# Designing a minibinder for a Nif11 domain-containing protein

The target is a Nif11 domain-containing protein from Nostocales.

Target sequence: MYSKEIEEFFHTQLVKYGVDYQRAAQVAHILASGKPDELLSEKEIQIAEEVCREWLRQYKRYKHLTSLLREHKRL

Starting binder: LLSEKELQKLADSLAEAVKKAIKSGDIEKLEELKKAYEEFEEEVEEYEEENGKDLPREEAIGVIALDMAEEYLEENN

Here is the predicted structure of the unmutated complex.
């Protein structure tokens, strides 16, 4: 179920690790929509995957640098 | 073992649970949810290996939930 609170939750975190403000807003809306892929357009799915993939790269780089030897073994 | 739809549902549930635990200040619940995240990440990894396909949306949602839980715990523990 859609929640403005969840949308804001996702938007804040996407921006925190380097996603452009407007792209983050668009993707946060998609993620918070709760819609199955059948109800999303191909472009909506592509943008969400692309942005999430980029965000994950930035997040993993940041976390890799800060937690390399203590919490997570070197991959 | 878990399908993409099942993993999407788990990711959404983790995010909701973390959000609720932060709103209520439930530190013990947040620690439990960090452990649930570890199980979730293992399932995503298995899916990706079995299917040769990543799940960036589901993984990102789970990681967002984890980061929020860790930040809250660091500030309040």
């Amino acid at each position: 179920m859609y929640s403005k609170e969840i949308e804001e939750f996702f938007h804040t975190q996407l921006v925190k690790y380097g996603v452009d403000y407007q792209r983050a807003a668009q993707v946060a809306h998609i993620l918070a929509s709760g819609k199955p892929d059948e109800l999303l357009s191909e472009k909506e799915i592509q943008i969400a995957e692309e942005v999430c993939r980029e965000w994950l790269r930035q997040y993993k780089r940041y976390k890799h640098l800060t937690s390399l030897l203590r919490e997570h073994k070197r991959l | 073992l878990l399908s993409e739809k099942e993993l999407q549902k788990l990711a959404d549930s983790l995010a909701e649970a973390v959000k609720k635990a932060i709103k209520s200040g439930d530190i013990e619940k947040l620690e439990e949810l960090k452990k649930a995240y570890e199980e979730f990440e293992e399932e995503v990894e298995e899916y990706e290996e079995e299917n040769g396909k990543d799940l960036p949306r589901e993984e990102a949602i789970g990681v967002i939930a984890l980061d929020m839980a860790e930040e809250y715990l660091e500030e309040n523990n």

All structures and outcomes here come from comparing computer predictions, not from measurements.

## Helix 1 and the target's Phe10 patch

Binder Asp12, in helix 1, makes no steady target contact. What does Asp12Met do?

Result: A predicted gain, and this design becomes the incumbent, the best so far. Met12 lies against target Phe10 and Ala32, and binder Gln8 gains a hydrogen bond to the target's Lys35 backbone. A flexible, nonpolar side chain probably suits this greasy patch better than a charged one.

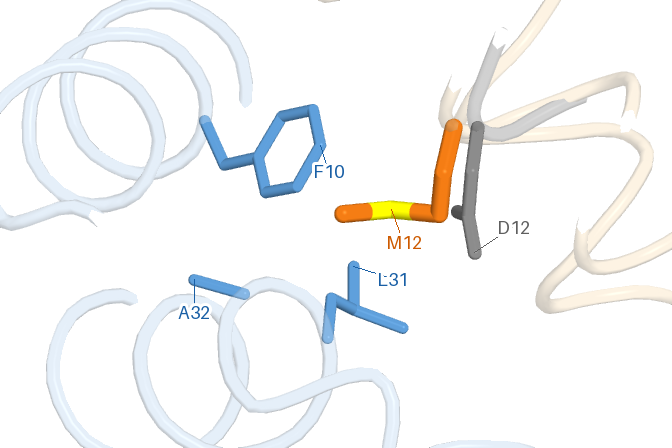
Asp12Met near target Phe10, Leu31 and Ala32, with the old side chain gray, the new one orange and target residues blue. Dashes in these pictures mark polar contacts in a single prediction; the text counts only contacts that most of the models share.

Met12 rests on target Phe10 and Ala32, while Gly62 in helix 3 has no steady partner. How does Met12Asn + Gly62Ala compare?

Result: It is a poorer predicted binder. Asn12 only grazes target Leu31, Ala62 finds no partner, and Gln8's hydrogen bond disappears. Lost nonpolar packing is the likely cause, though the edits are not separated.

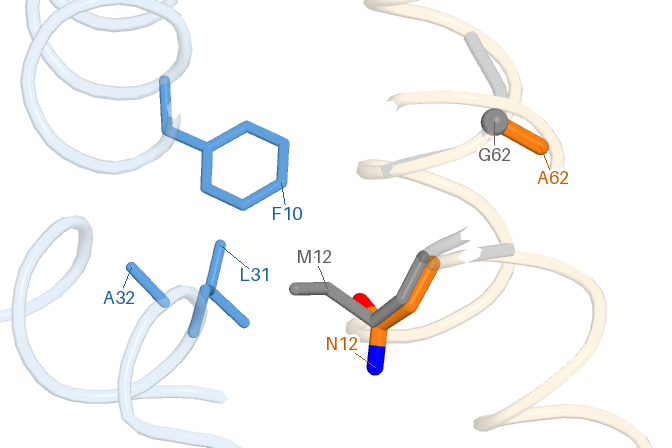
Met12Asn + Gly62Ala, with target Phe10, Leu31 and Ala32.

What about Met12Trp + Asp54Gln, replacing the same methionine and a loop aspartate that pairs with target Arg53?

Result: A large predicted loss. Trp12 leaves target Phe10 and Ala32 for Met1, Gly34 and a hydrogen bond to the Leu31 backbone. Gln54 reduces the salt bridge to a hydrogen bond, and Gln8 loses its bond. The ring may be too bulky for methionine's place, but either edit could contribute.

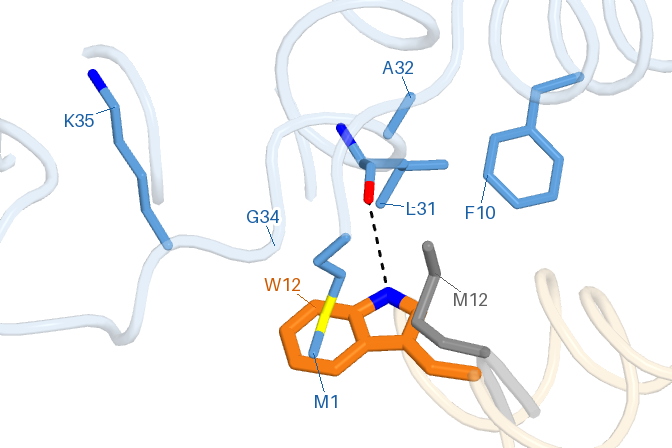
Met12Trp, with target Met1, Phe10, Leu31, Ala32, Gly34 and Lys35.

## Helices 2 and 3

Glu43, in binder helix 2, has no steady target contact. Does Glu43Ser matter?

Result: Predicted binding is about the same, so the incumbent stays. Ser43 also lacks a partner. A salt bridge appears between binder Glu74 and target Arg70, without evident benefit.

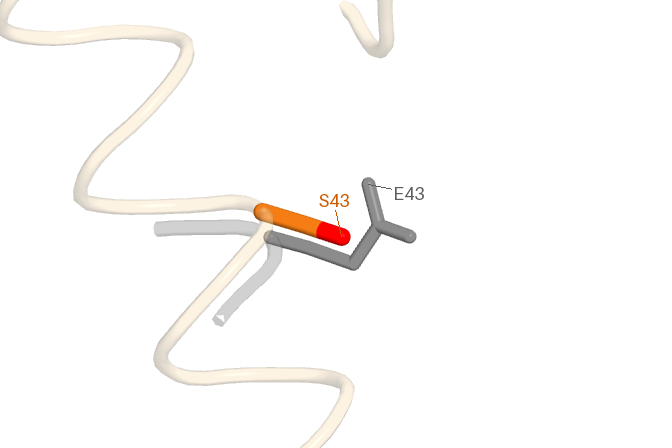
Glu43Ser, with no target residue close enough to draw.

In helix 3, Ile61 touches target Phe10 and Leu31, and Glu70 pairs with target Lys63. What follows from Ile61Met + Glu70Gln?

Result: There is no real predicted change. Met61 keeps both nonpolar contacts. Gln70 loses the salt bridge and just brushes target Tyr59, to which binder Asp67 now hydrogen-bonds. The swaps seem tolerated, though their effects could offset each other.

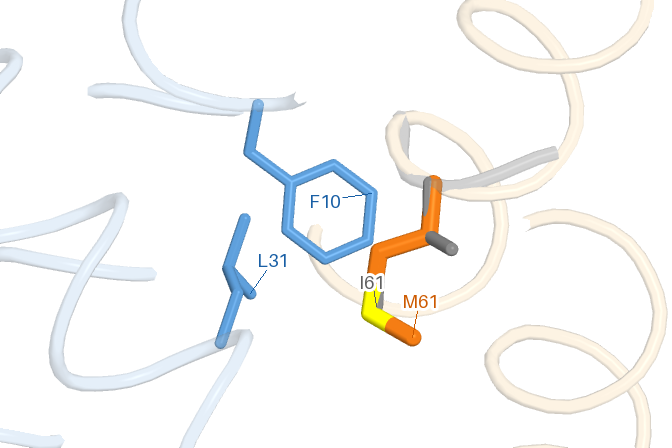
Ile61Met, with target Phe10 and Leu31.

Also in helix 3, Pro56 sits against target Glu49, Cys52 and Arg53, and Met68 against target Phe9 and Gln13. How does Pro56Tyr + Met68Arg fare?

Result: This design is a better predicted binder and the new incumbent. Tyr56 touches only target Arg53, while Arg68 keeps methionine's partners. Binder Asp54 loses its salt bridge, and binder Glu74 gains one with target Arg70. An aromatic ring can stack well against arginine, but the contacts do not clearly explain the gain, and neither edit can be credited alone.

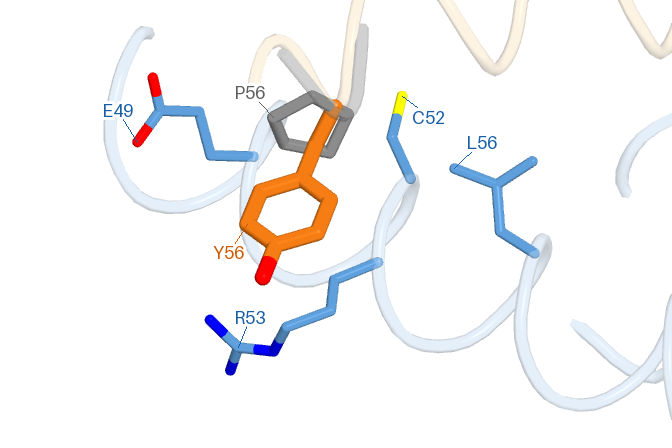
Pro56Tyr, with target Glu49, Cys52, Arg53 and Leu56.

Val63 nestles against target Trp55, Leu56 and Tyr59, while Lys9 in helix 1 has no steady partner. What does Lys9Glu + Val63Ala bring?

Result: A predicted loss. Glu9 finds no partner, and Ala63 no longer reaches target Leu56. Among other shifts, binder Lys5 and Arg57 lose salt bridges to target Glu38 and Glu49, while binder Lys53 gains one to target Asp37. Alanine may underfill the site, though the charge reversal could also matter.

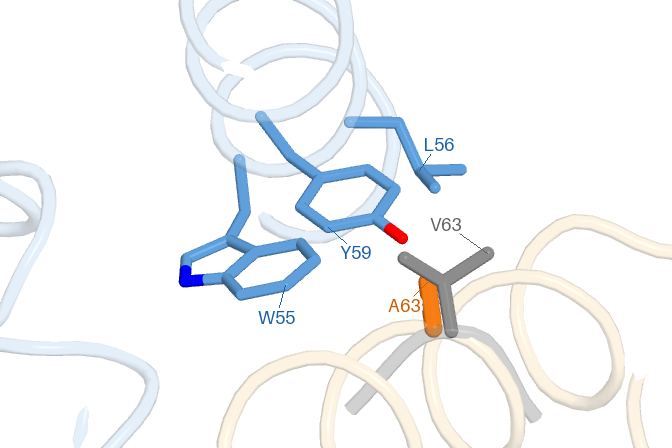
Val63Ala, with target Trp55, Leu56 and Tyr59.

Neither Ile27 nor Glu45, both in helix 2, steadily touches the target. What happens with Ile27Lys + Glu45Lys?

Result: The prediction hardly moves. Neither lysine engages the target, probably because both lie outside the interface.

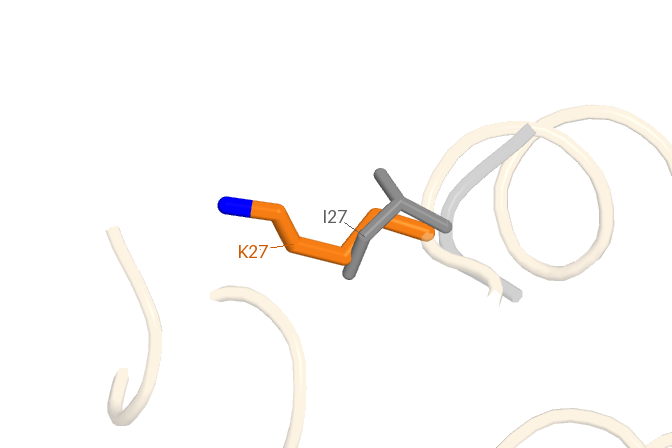
Ile27Lys, with no target residue close enough to draw.

Tyr56 lies against target Arg53, and Glu41 in helix 2 has no steady partner. Where does Glu41Leu + Tyr56Asp land?

Result: It is a much poorer predicted binder, even though Asp56 forms a salt bridge with target Arg53 and touches target Cys52 and Leu56. Leu41 makes no steady contact. Placing a charge against nonpolar residues may cost more than the bridge returns, although Glu41Leu is not ruled out.

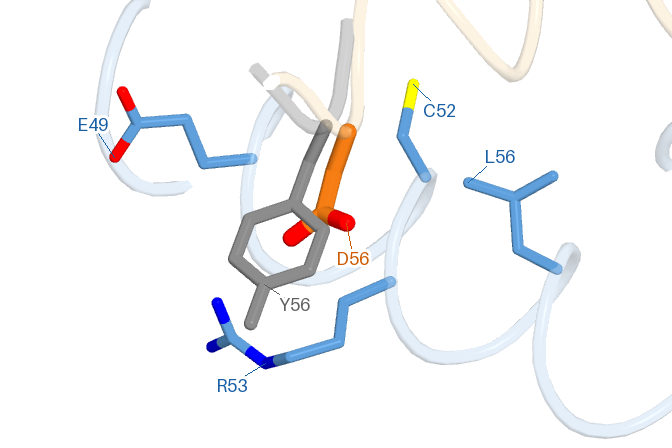
Tyr56Asp, with target Glu49, Cys52, Arg53 and Leu56.

## The target's first helix and Trp55 patch

Lys19, in binder helix 1, runs along target Glu5, Ile6 and Phe9, forming a salt bridge with Glu5. What is the effect of Lys19Tyr?

Result: The design is level with the incumbent in predicted binding. Tyr19 keeps all three neighbors without the salt bridge, suggesting that the charge is dispensable when the packing remains.

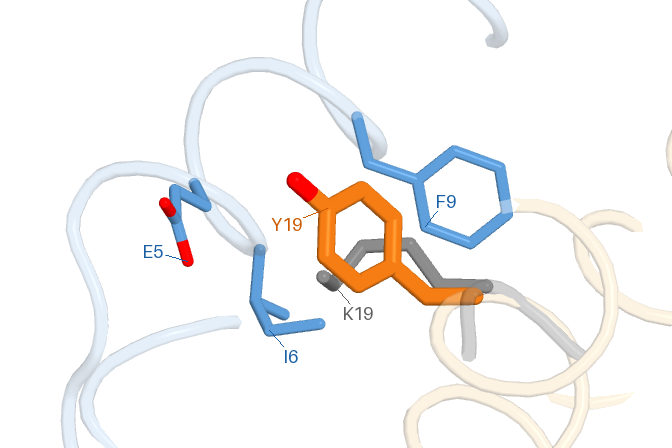
Lys19Tyr, with target Glu5, Ile6 and Phe9.

How does Val63Met change the fit where valine meets target Trp55, Leu56 and Tyr59?

Result: The edit brings a predicted loss. Met63 touches the same residues, but binder Glu70 loses its salt bridge to target Lys63. Taken with the alanine design, this suggests a site suited to valine's size and branched shape.

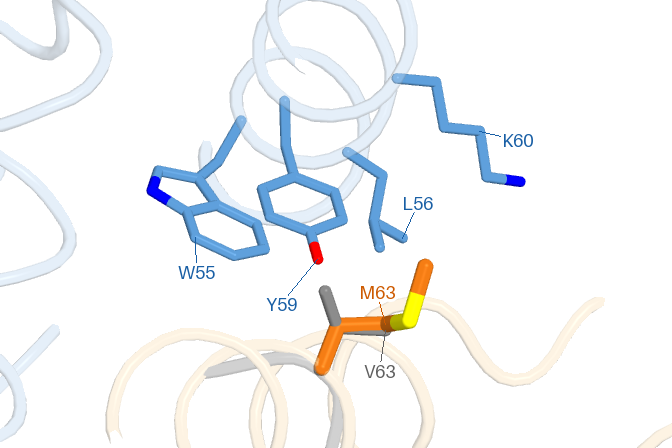
Val63Met, with target Trp55, Leu56, Tyr59 and Lys60.

## Around the target's Asp37 loop

In helix 1, Glu4 sits near the like-charged target Asp37, and Gln8 hydrogen-bonds to the target's Lys35 backbone. What comes of Glu4Lys + Gln8Lys?

Result: Predicted binding is essentially unchanged. Lys4 forms a salt bridge with target Asp37, while Lys8 keeps the backbone bond and touches target Gly34. Charge pairs at an exposed edge may add little because water competes for them.

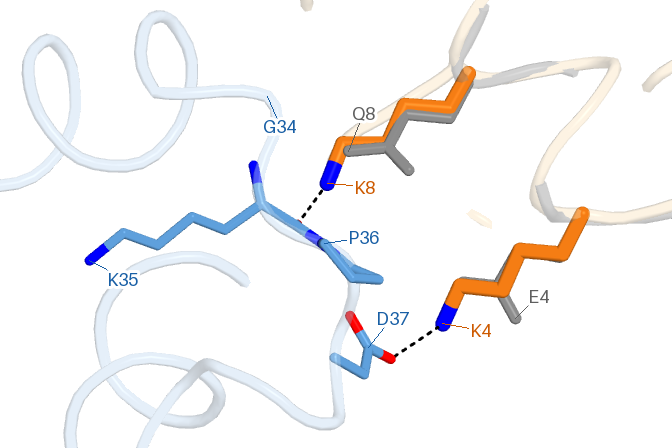
Glu4Lys + Gln8Lys, with target Gly34, Lys35, Pro36 and Asp37.

And Gln8Lys alone, replacing that backbone-bonded glutamine?

Result: Again the prediction holds steady. Lys8 retains the hydrogen bond and now pairs with target Asp37 itself, apparently to little effect.

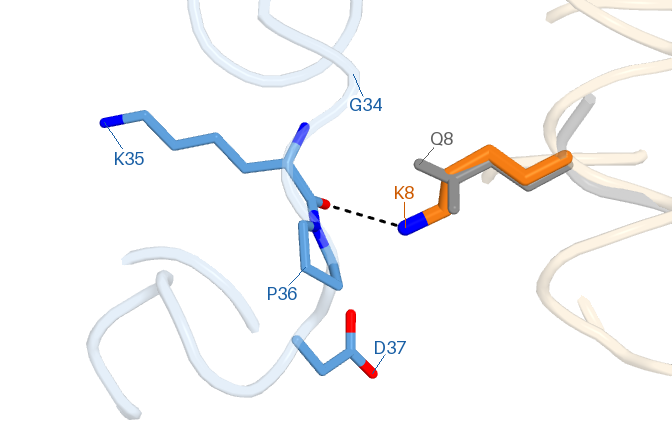
Gln8Lys, with target Gly34, Lys35, Pro36 and Asp37.

Arg57, in helix 3, lies against target Leu31, Ala48, Glu49 and Cys52 and forms salt bridges with target Asp37 and Glu49. Lys19 contacts target Glu5, Ile6 and Phe9. How does Lys19Met + Arg57His do?

Result: The predicted loss is large. Met19 keeps its packing but no salt bridge. His57 retains target Leu31 and Ala48 and hydrogen-bonds to Asp37, but loses Cys52 and both salt bridges. Since tyrosine is tolerated at 19, the shorter, mostly neutral histidine is the likelier cause, though it is not tested alone.

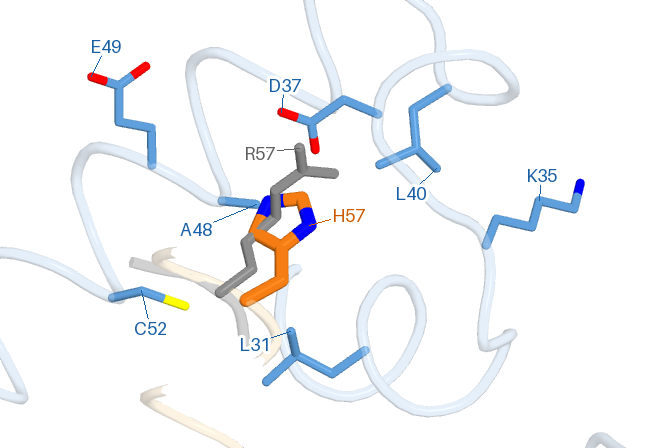
Arg57His, with target Leu31, Lys35, Asp37, Leu40, Ala48, Glu49 and Cys52.

## The rim of the interface

Binder Glu16, in helix 1, touches target Ile6. What does Glu16Val do?

Result: Neither a predicted gain nor a loss. Val16 keeps the contact, which apparently does not depend on charge.

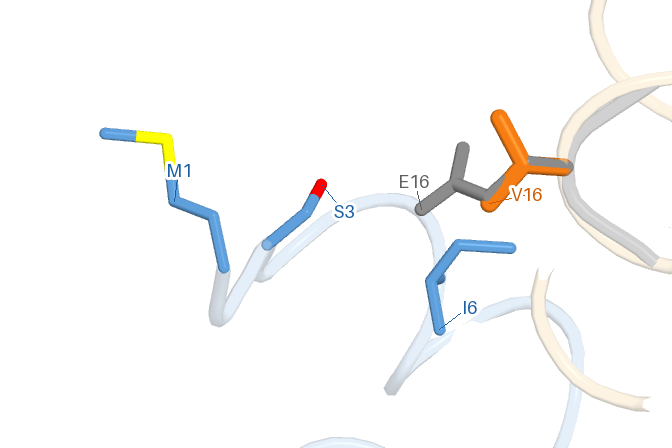
Glu16Val, with target Met1, Ser3 and Ile6.

Binder Glu49, in helix 2, has no steady target partner. How does Glu49Lys compare?

Result: It is a comparable predicted binder. Lys49 also stays clear of the target, which probably explains why, and binder Gln8 picks up a contact with target Gly34.

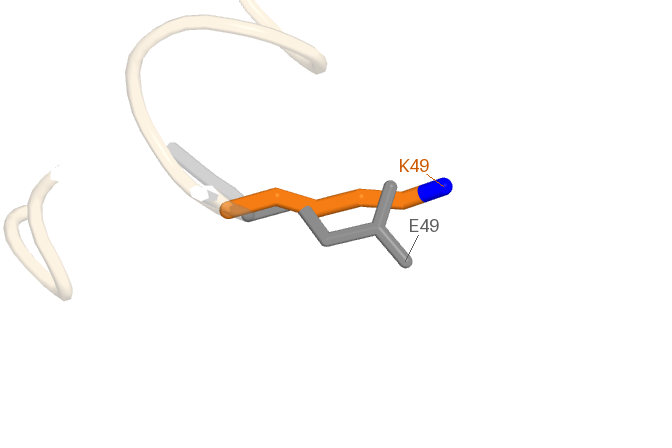
Glu49Lys, with no target residue close enough to draw.

## What this target wants

The best design carries Asp12Met + Pro56Tyr + Met68Arg. It is a much better predicted binder than the start, and its interface is modelled with confidence.

Final binder: LLSEKELQKLAMSLAEAVKKAIKSGDIEKLEELKKAYEEFEEEVEEYEEENGKDLYREEAIGVIALDRAEEYLEENN

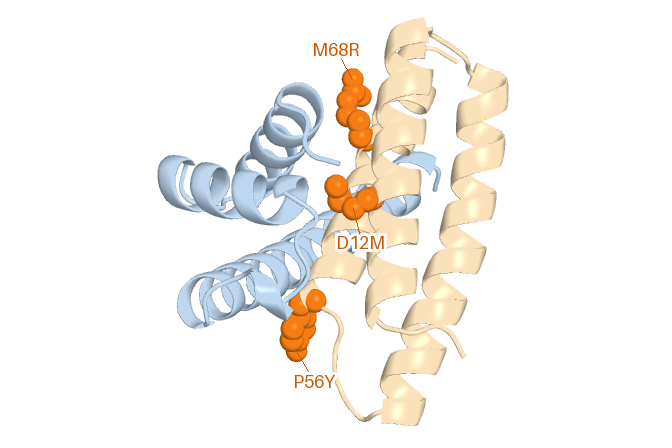
The final complex, with the target pale blue, the binder pale orange and side chains that differ from the start as orange spheres.

The predictions favor well-fitted nonpolar side chains on binder helices 1 and 3: methionine at 12 against target Phe10 and Ala32, isoleucine or methionine at 61 against target Phe10 and Leu31, and valine at 63 against target Trp55, Leu56 and Tyr59. Binder Ala15, Ala60 and Ile64 complete this surface but are untested.

They also favor keeping binder Arg57, whose length and charge allow both packing and salt bridges to target Asp37 and Glu49. Binder Tyr56 and Arg68 are supported as a pair.

The predictions argue against methionine at 63 and, less certainly because other edits accompany them, against asparagine or tryptophan at 12, aspartate at 56, histidine at 57 and alanine at 63. Extra salt bridges from binder positions 4 and 8 bring no predicted gain, nor do the edits confined to helix 2.